# Designing an antibody Fv against a bacterial nucleotidyltransferase

The target, a bacterial nucleotidyltransferase: MERIPVDRLVEICRAHGTKSVALFGSVVRGDAGPDSDIDVLVEFGRPVGLLALVRLERELSEAMGRDVDLLTSDAISPHLRDEILRSRQVVYEATG

The starting Fv, numbered sequentially along each chain: VH: DVQLQESGPGLVKPSQSLSLTCSVTGYSITRDFLWNWIRQFPGNKLEWMGYIFEDDTTRYNPSLKNRVSITRDTSKNQFFLKLNSVTAEDTARYYCTRLDDSSSYWGQGTLVTVSA VL: DIVMTQSQKFMSTSVGDRVSITCKASQNINTNLAWYQQKPGQSPKLLIYSASNRATGVPDRFTGSGSGTDFTLTINNMKSEDLADYFCQQLSQKESTFGAGTKLELK

Here is the predicted structure of the unmutated complex.
């Protein structure tokens, strides 16, 4: 995992009611550039709407100093789901 | 009470740009909500075009990707739609809206016709 | 892109009826679905958010149900003021799409 302040990312996600947080994509594979998006997969403890998702994404992007692409597991294309779930690095999980 | 009102030219020639203004009263557009453009075609189909959020973050419908931009002027409490390279298929009633998760506010809509 | 399908474009109904309007998503959207009412010459009005919650001021004869891909808006004790177009909207994953609408008409 390159220089992502994971503790800060998890802190922000937990403040928004997430029950799990994972990283995936180029950041996990090690082929990310300094301007690459940070791909983040979250699950919330309760259903959330579009505004709540956009707020969390903006707050994460501001804190990380680069764009965060925030997804929930239900929004992953079924075509890519297995690959993302296999390759992801879970950084927080509430039931733990 | 929050009110939104669309304004702009009702007739635009093909290949030109469509530009609309949403004037907002009763709430500052600098506060935490999604400020959207949504259009309704003849036949009543609705299409979300995009939104602008705080810090000028935007997101657009991928089907419109290179043609649409949304900007704002916080000093006038207004946000704007620009749609480039219009065709007759862009003829629609254009609405500006404020979305939150439990309510929505819509303008009255403004009809834009694209015709030679 | 998530396609929202409202299979009935028109429904004939009578005052006092129970009416059910359906909406199907092309993939799982959990409960990220809203229902709108639009009367002639008016802007859409939010009725139901998060699949089953009534927006402020919406009469309790309107109920929403469903999750995943299959959703229903039910109007109990239909009133003449409920004659309108009804649209579903998905709000999953930072973009939005609408169903094509269902028009309620009086028999």
């Amino acid at each position: 995992m390159e220089r992502i302040p994971v503790d800060r990312l998890v802190e922000i996600c937990r403040a928004h009611g997430t029950k799990s947080v994972a990283l995936f994509g180029s950041v996990v594979r090690g082929d990310a550039g300094p301007d690459s998006d940070i791909d983040v997969l979250v699950e919330f403890g309760r259903p959330v709407g579009l505004l709540a998702l956009v707020r969390l994404e903006r707050e994460l992007s501001e804190a990380m100093g680069r764009d965060v692409d925030l997804l929930t597991s239900d929004a992953i294309s079924p075509h890519l789901r297995d690959e993302i779930l296999r390759s992801r690095q879970v950084v927080y999980e509430a039931t733990g | 009470d929050v009110q939104l009102q669309e304004s702009g030219p009702g007739l635009v020639k093909p290949s030109q740009s469509l530009s609309l203004t949403c004037s907002v009263t009763g709430y500052s557009i600098t506060r935490d909500f999604l400020w959207n453009w949504i259009r309704q075609f003849p036949g009543n189909k609705l299409e979300w075009m995009g939104y602008i959020f705080e810090d000028d973050t935007t997101r657009y419908n991928p089907s419109l990707k290179n043609r649409v931009s949304i900007t704002r002027d916080t000093s006038k409490n207004q946000f704007f739609l620009k749609l480039n390279s219009v065709t007759a298929e862009d003829t629609a009633r254009y609405y500006c809206t404020r979305l939150d998760d439990s309510s929505s506010y819509w303008g009255q809509g403004t009809l834009v016709t694209v015709s030679a | 892109d998530i396609v929202m399908t409202q299979s009935q474009k028109f429904m004939s109904t009578s005052v006092g009826d129970r009416v059910s309007i359906t909406c199907k998503a092309s993939q799982n959207i959990n409960t990220n679905l809203a229902w709108y009412q639009q009367k002639p010459g008016q802007s859409p009005k939010l009725l139901i958010y998060s699949a089953s919650n009534r927006a402020t001021g919406v009469p309790d004869r309107f109920t929403g149900s469903g999750s995943g891909t299959d959703f229903t808006l039910t109007i109990n004790n239909m009133k003449s003021e409920d004659l309108a177009d009804y649209f579903c909207q998905q709000l999953s994953q930072k973009e939005s799409t609408f169903g094509a609408g269902t028009k309620l008409e009086l028999k």

All structures and effects described here are model-based predictions, and none has been tested experimentally.

## VH Phe53Asn and VH Asp101Tyr

Predicted affinity for this variant fell far below that of the starting design, the initial reference. In CDR-H2, VH Phe53 had lain against target Val54, Arg55 and Arg58. In CDR-H3, VH Asp101 had touched target Gly49 and hydrogen-bonded to the backbone of Leu50 and Leu51.

The variant could not be placed reliably on the target. Losing an aromatic face or replacing a compact hydrogen-bond acceptor with a bulky ring could each have been responsible.

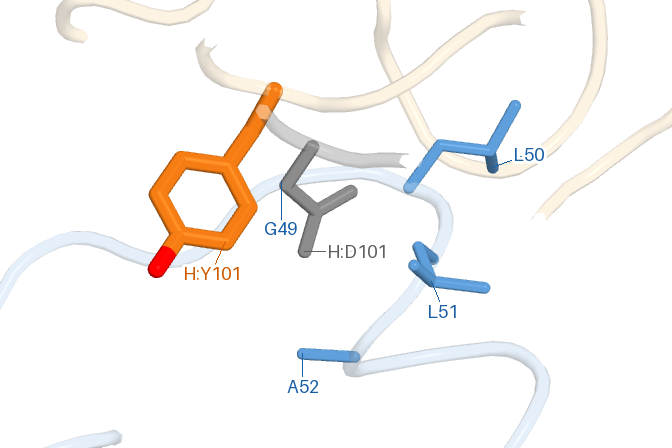
VH Asp101Tyr, with the old side chain gray, the new one orange, and target Gly49, Leu50, Leu51 and Ala52 blue. These views use one predicted model apiece and draw its polar contacts as dashes; the description keeps to bonds found in a majority of the models.

## VH Phe53Tyr

This variant was predicted to bind better and became the reference. The tyrosine still covered target Val54 and Arg58, although it lost Arg55, and VL Lys94 stopped packing against target Glu57. A hydroxyl may suit a ring lying partly among charged side chains, but the contacts did not explain the gain.

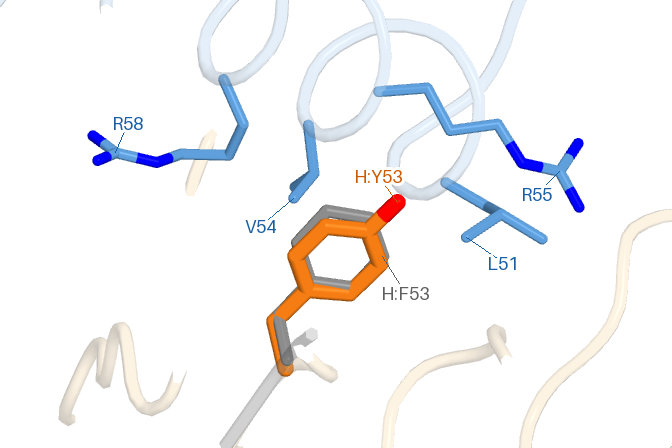
VH Phe53Tyr with target Leu51, Val54, Arg55 and Arg58.

## VH Asp32Ser and VH Asp101Gly

After these changes, the model showed a loss in affinity. In the reference, both VH Asp32 in CDR-H1 and VH Asp101 formed salt bridges with target Arg55. The variant gave no dependable pose. Stripping both carboxylates from that arginine was a plausible cause, though their separate contributions remained unknown.

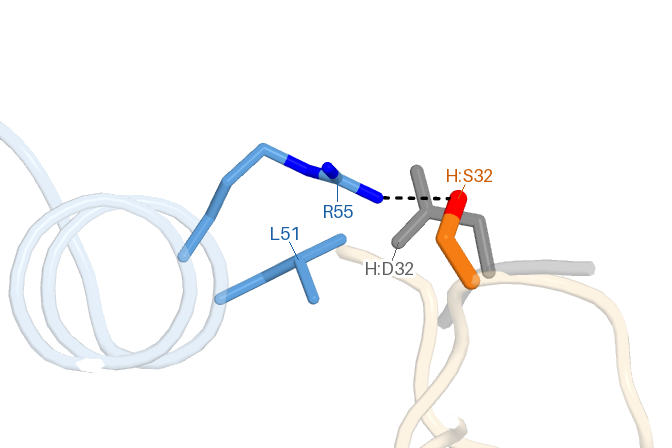
VH Asp32Ser with target Leu51 and Arg55.

## VH Leu34Phe and VL Gln93Leu

This variant was expected to bind much less tightly than the reference. VH Leu34 in CDR-H1 had sat against a hydrophobic patch on a target helix, made of Leu50, Leu51 and Val54, while VL Gln93 in CDR-L3 had rested on target Ala75.

No convincing complex emerged. Phenylalanine may have crowded the patch, or leucine may have suited the glutamine's surroundings poorly; the pair could not distinguish these explanations.

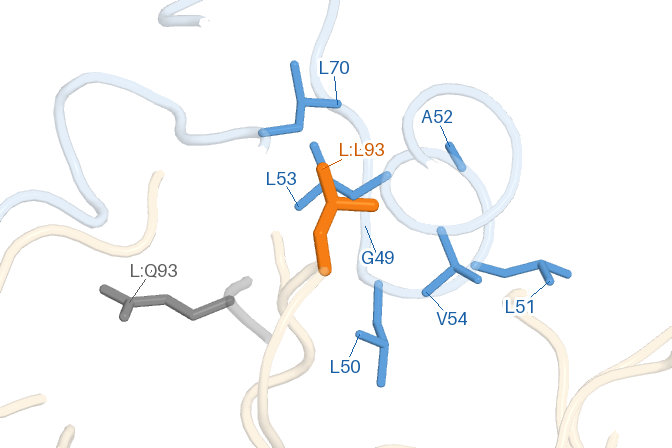
VL Gln93Leu laid onto the earlier design's pose, with target Gly49 through Val54 and Leu70.

## VH Arg31Ser and VH Thr57Ser

Binding was computed to be tighter, and both changes were carried into the reference. VH position 31 in CDR-H1 made no persistent target contact as either residue. In CDR-H2, VH Ser57 hydrogen-bonded to target Arg58 and packed against it, just as the threonine had.

The contacts therefore offered no explanation. Removing a positive charge beside VH Asp32 might have eased the approach to the target's arginines, but neither change was tried alone.

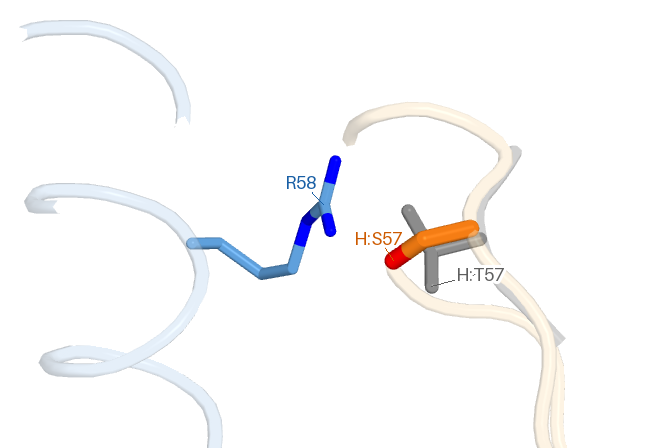
VH Thr57Ser with target Arg58.

## VL Ser92Ala

Predicted affinity went up, making this variant the reference. VL Ser92 in CDR-L3 had lacked a steady partner, whereas alanine packed against target Asp74. The hydrogen bond to that aspartate passed from VL Asn30 to VL Asn32. VL Gln27 also gained a hydrogen bond to the backbone of target Ile76, and VL Lys94 reached target Val54.

Dropping a hydroxyl that had no target partner apparently let the light chain settle more closely.

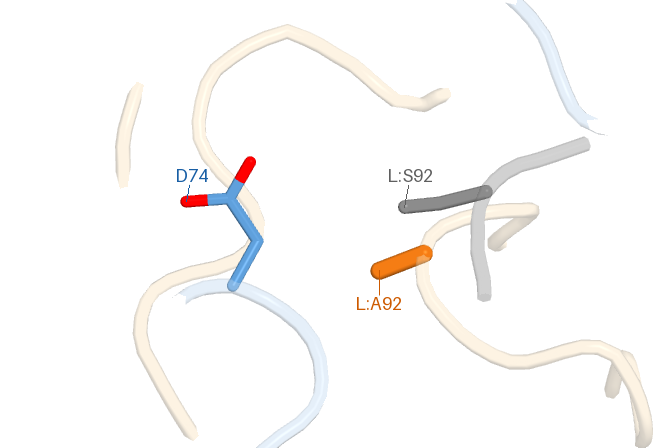
VL Ser92Ala with target Asp74.

## VH Arg59Ser

This variant bound worse in the model. VH Arg59 in CDR-H2 had formed salt bridges with target Glu57 and Asp69, and the short, neutral serine reached neither. VL Lys94 lost its own bridge to Asp69, VL Ala92 left target Asp74, and the hydrogen bond to Asp74 reverted from VL Asn32 to VL Asn30. The long, positive side chain thus seemed to steady both chains against the target.

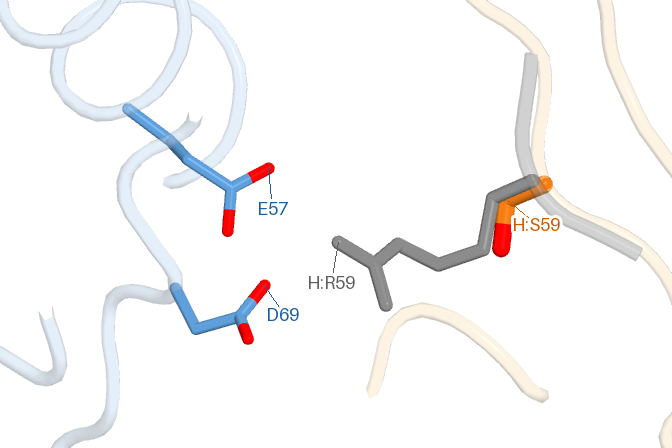
VH Arg59Ser with target Glu57 and Asp69.

## VH Asp55Gly

After this change, predicted affinity was level with the reference, which was retained. VH Asp55 in CDR-H2 had packed against target Arg58 and formed a salt bridge with it. Glycine only grazed that arginine, and VH Ser57 lost its hold on it too.

Meanwhile, VH Tyr53 picked up target Leu51 and Arg55. That extra packing may have compensated, or the salt bridge may have been worth little.

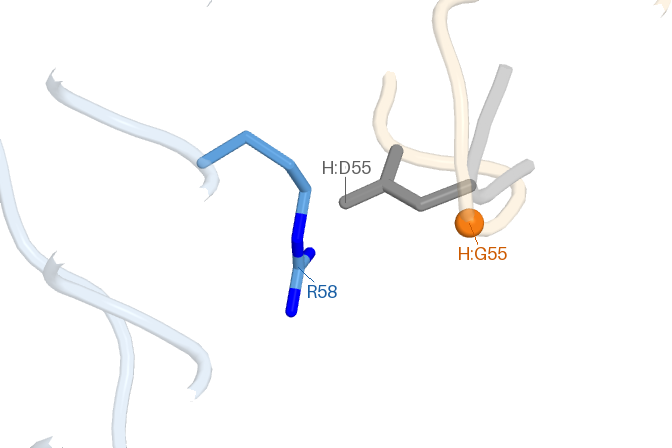
VH Asp55Gly with target Arg58.

## VH Leu34Val

This variant was expected to bind less tightly than the reference. Valine kept target Val54 but lost Leu50 and Leu51, and a new contact between VH Tyr53 and target Arg55 did not make up the difference. Being hydrophobic was apparently insufficient here without leucine's reach across the patch.

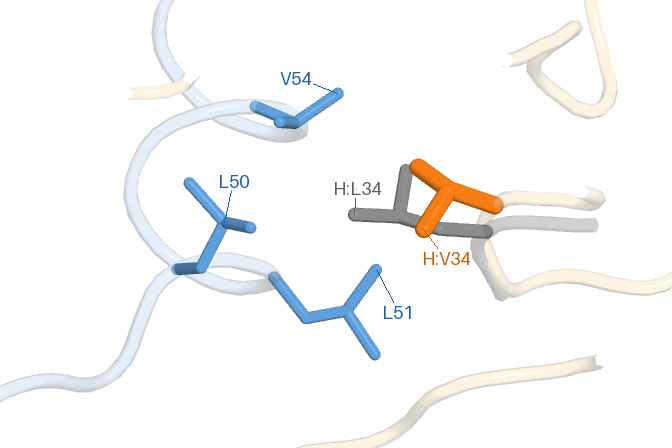
VH Leu34Val with target Leu50, Leu51 and Val54.

## VL Leu91Ile

Computed binding was on par with the reference, and the change was not kept. VL Leu91 in CDR-L3 only brushed target Leu50, as did isoleucine. With so little contact, moving the side chain's branch point probably mattered little.

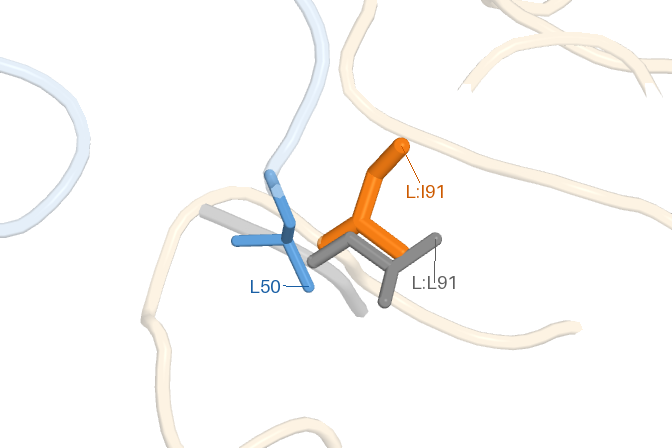
VL Leu91Ile with target Leu50.

## VL Leu91Lys

Predicted affinity stayed about the same, so leucine remained. Lysine made the same glancing contact with target Leu50. Tolerance of a charge suggested that this side chain was not tightly buried in the interface.

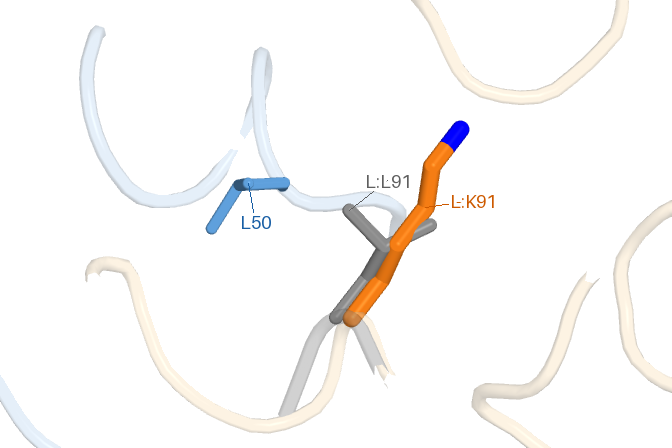
VL Leu91Lys with target Leu50.

## VH Leu34Asp

This variant was predicted to bind far worse. Leucine's contacts with target Leu50, Leu51 and Val54 gave way to a model with no trustworthy pose. Aspartate is shorter, and burying its charge against hydrocarbon would be costly. Together with valine, it pointed to a need for both length and nonpolar character.

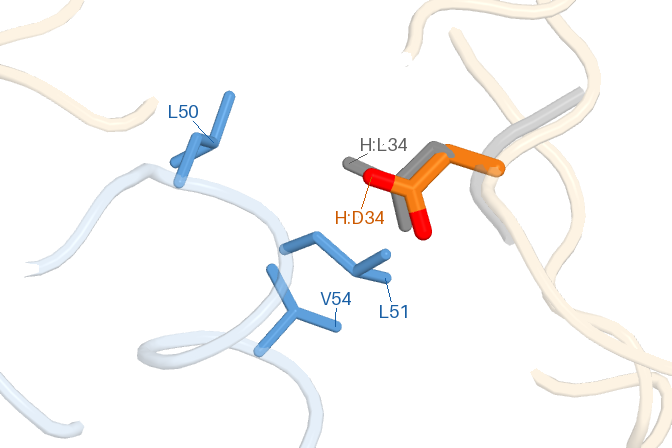
VH Leu34Asp laid onto the earlier design's pose, with target Leu50, Leu51 and Val54.

## VL Leu91Ser

After this change, the model showed affinity comparable to the reference, which again stood. Serine, like leucine, just skimmed target Leu50. Branched, charged and small polar replacements had all fared alike, suggesting that this position contributed little in this background.

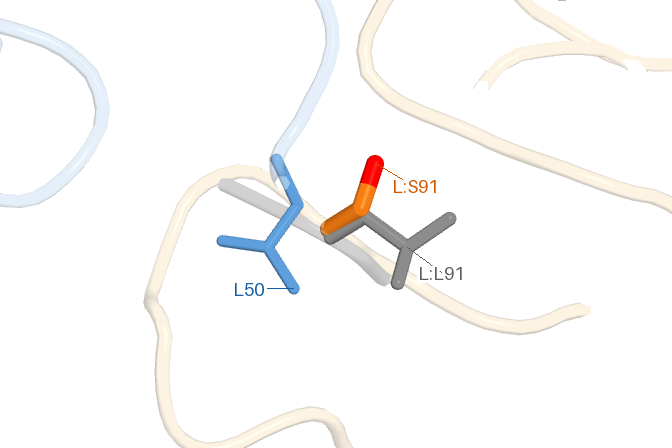
VL Leu91Ser with target Leu50.

## VL Ala92Asn

This variant was expected to bind more weakly than the reference. Asparagine gave up alanine's packing on target Asp74 and made only marginal contact with Ala75. VL Gln27 lost the target's Ile76 backbone, VL Lys94 lost target Val54, and VL Asn30 again replaced VL Asn32 at Asp74.

This largely undid the rearrangement seen with alanine. Since serine had also fared worse, a small nonpolar side chain seemed the best fit.

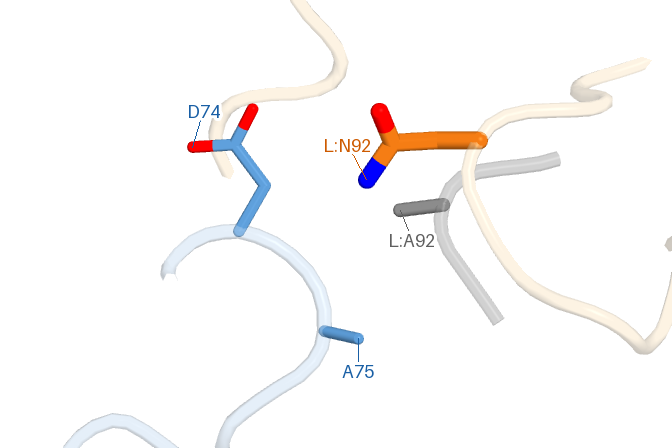
VL Ala92Asn with target Asp74 and Ala75.

## VH Glu54Lys

Binding was computed to be tighter, and this variant became the reference. VH Glu54 in CDR-H2 had formed a salt bridge with target Arg58 in the starting design, but by now had no stable partner, and lysine found none either.

The differences lay elsewhere: VH Tyr53 regained target Arg55, VH Asp101 hydrogen-bonded to the backbone of target Ala52, and VL Leu91 packed against target Leu50. The effect was presumably indirect, perhaps through relieved repulsion with neighboring VH Asp55.

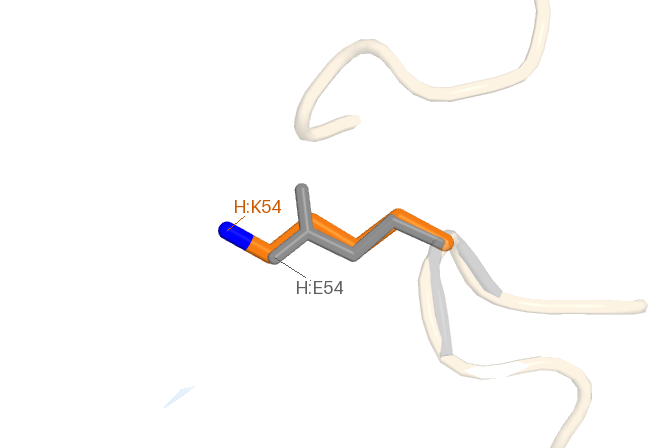
VH Glu54Lys, with no target residue close enough to be drawn.

## VH Tyr51Phe

Predicted affinity was essentially unchanged, and tyrosine was retained. Both rings packed against target Val54 from CDR-H2, suggesting that the aromatic surface made the contact and the hydroxyl added little.

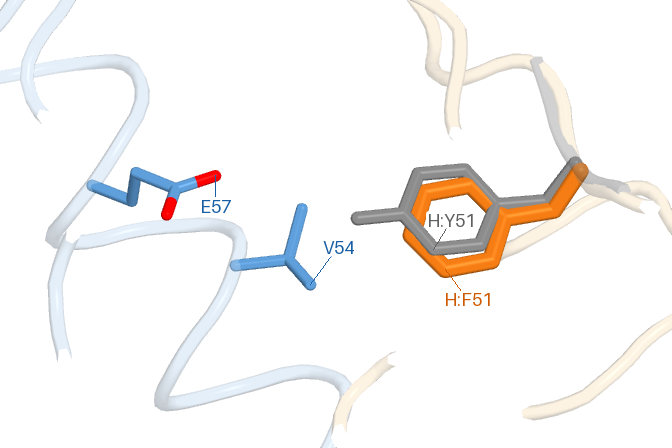
VH Tyr51Phe with target Val54 and Glu57.

## The overall best design and the target's preferences

The best design was the VH Glu54Lys variant, which also carried VH Arg31Ser, VH Phe53Tyr, VH Thr57Ser and VL Ser92Ala. It was predicted to bind far better than the starting Fv, with a confidently modelled interface.

Its sequence: VH: DVQLQESGPGLVKPSQSLSLTCSVTGYSITSDFLWNWIRQFPGNKLEWMGYIYKDDSTRYNPSLKNRVSITRDTSKNQFFLKLNSVTAEDTARYYCTRLDDSSSYWGQGTLVTVSA VL: DIVMTQSQKFMSTSVGDRVSITCKASQNINTNLAWYQQKPGQSPKLLIYSASNRATGVPDRFTGSGSGTDFTLTINNMKSEDLADYFCQQLAQKESTFGAGTKLELK

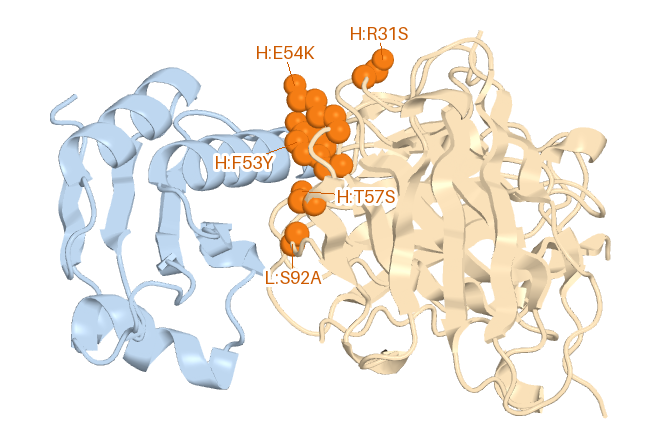
The whole final complex, with the target pale blue, the binder pale orange, and side chains that differ from the start as orange spheres.

The predictions favored nonpolar cover for target Leu50, Leu51 and Val54, with leucine at VH 34 and aromatic rings alongside: tyrosine at VH 53, and tyrosine or phenylalanine at VH 51.

Around that patch, they favored complementary charges. VH Arg59 and VL Lys94 met target Glu57 and Asp69, VH Asp32 paired with target Arg55, and VH Asp101 accepted hydrogen bonds from the target backbone at Leu50 through Ala52. The two aspartates were changed only in paired variants and VL Lys94 never was, so their individual importance remained inferred.

Alanine was preferred at VL 92, beside target Asp74, and lysine outdid glutamate at VH 54 without a direct contact. VL 91 and VH 55 tolerated the changes tried. The predictions argued against shortening or charging VH Leu34, removing VH Arg59, stripping both acids from around target Arg55, or placing a polar side chain at VL 92.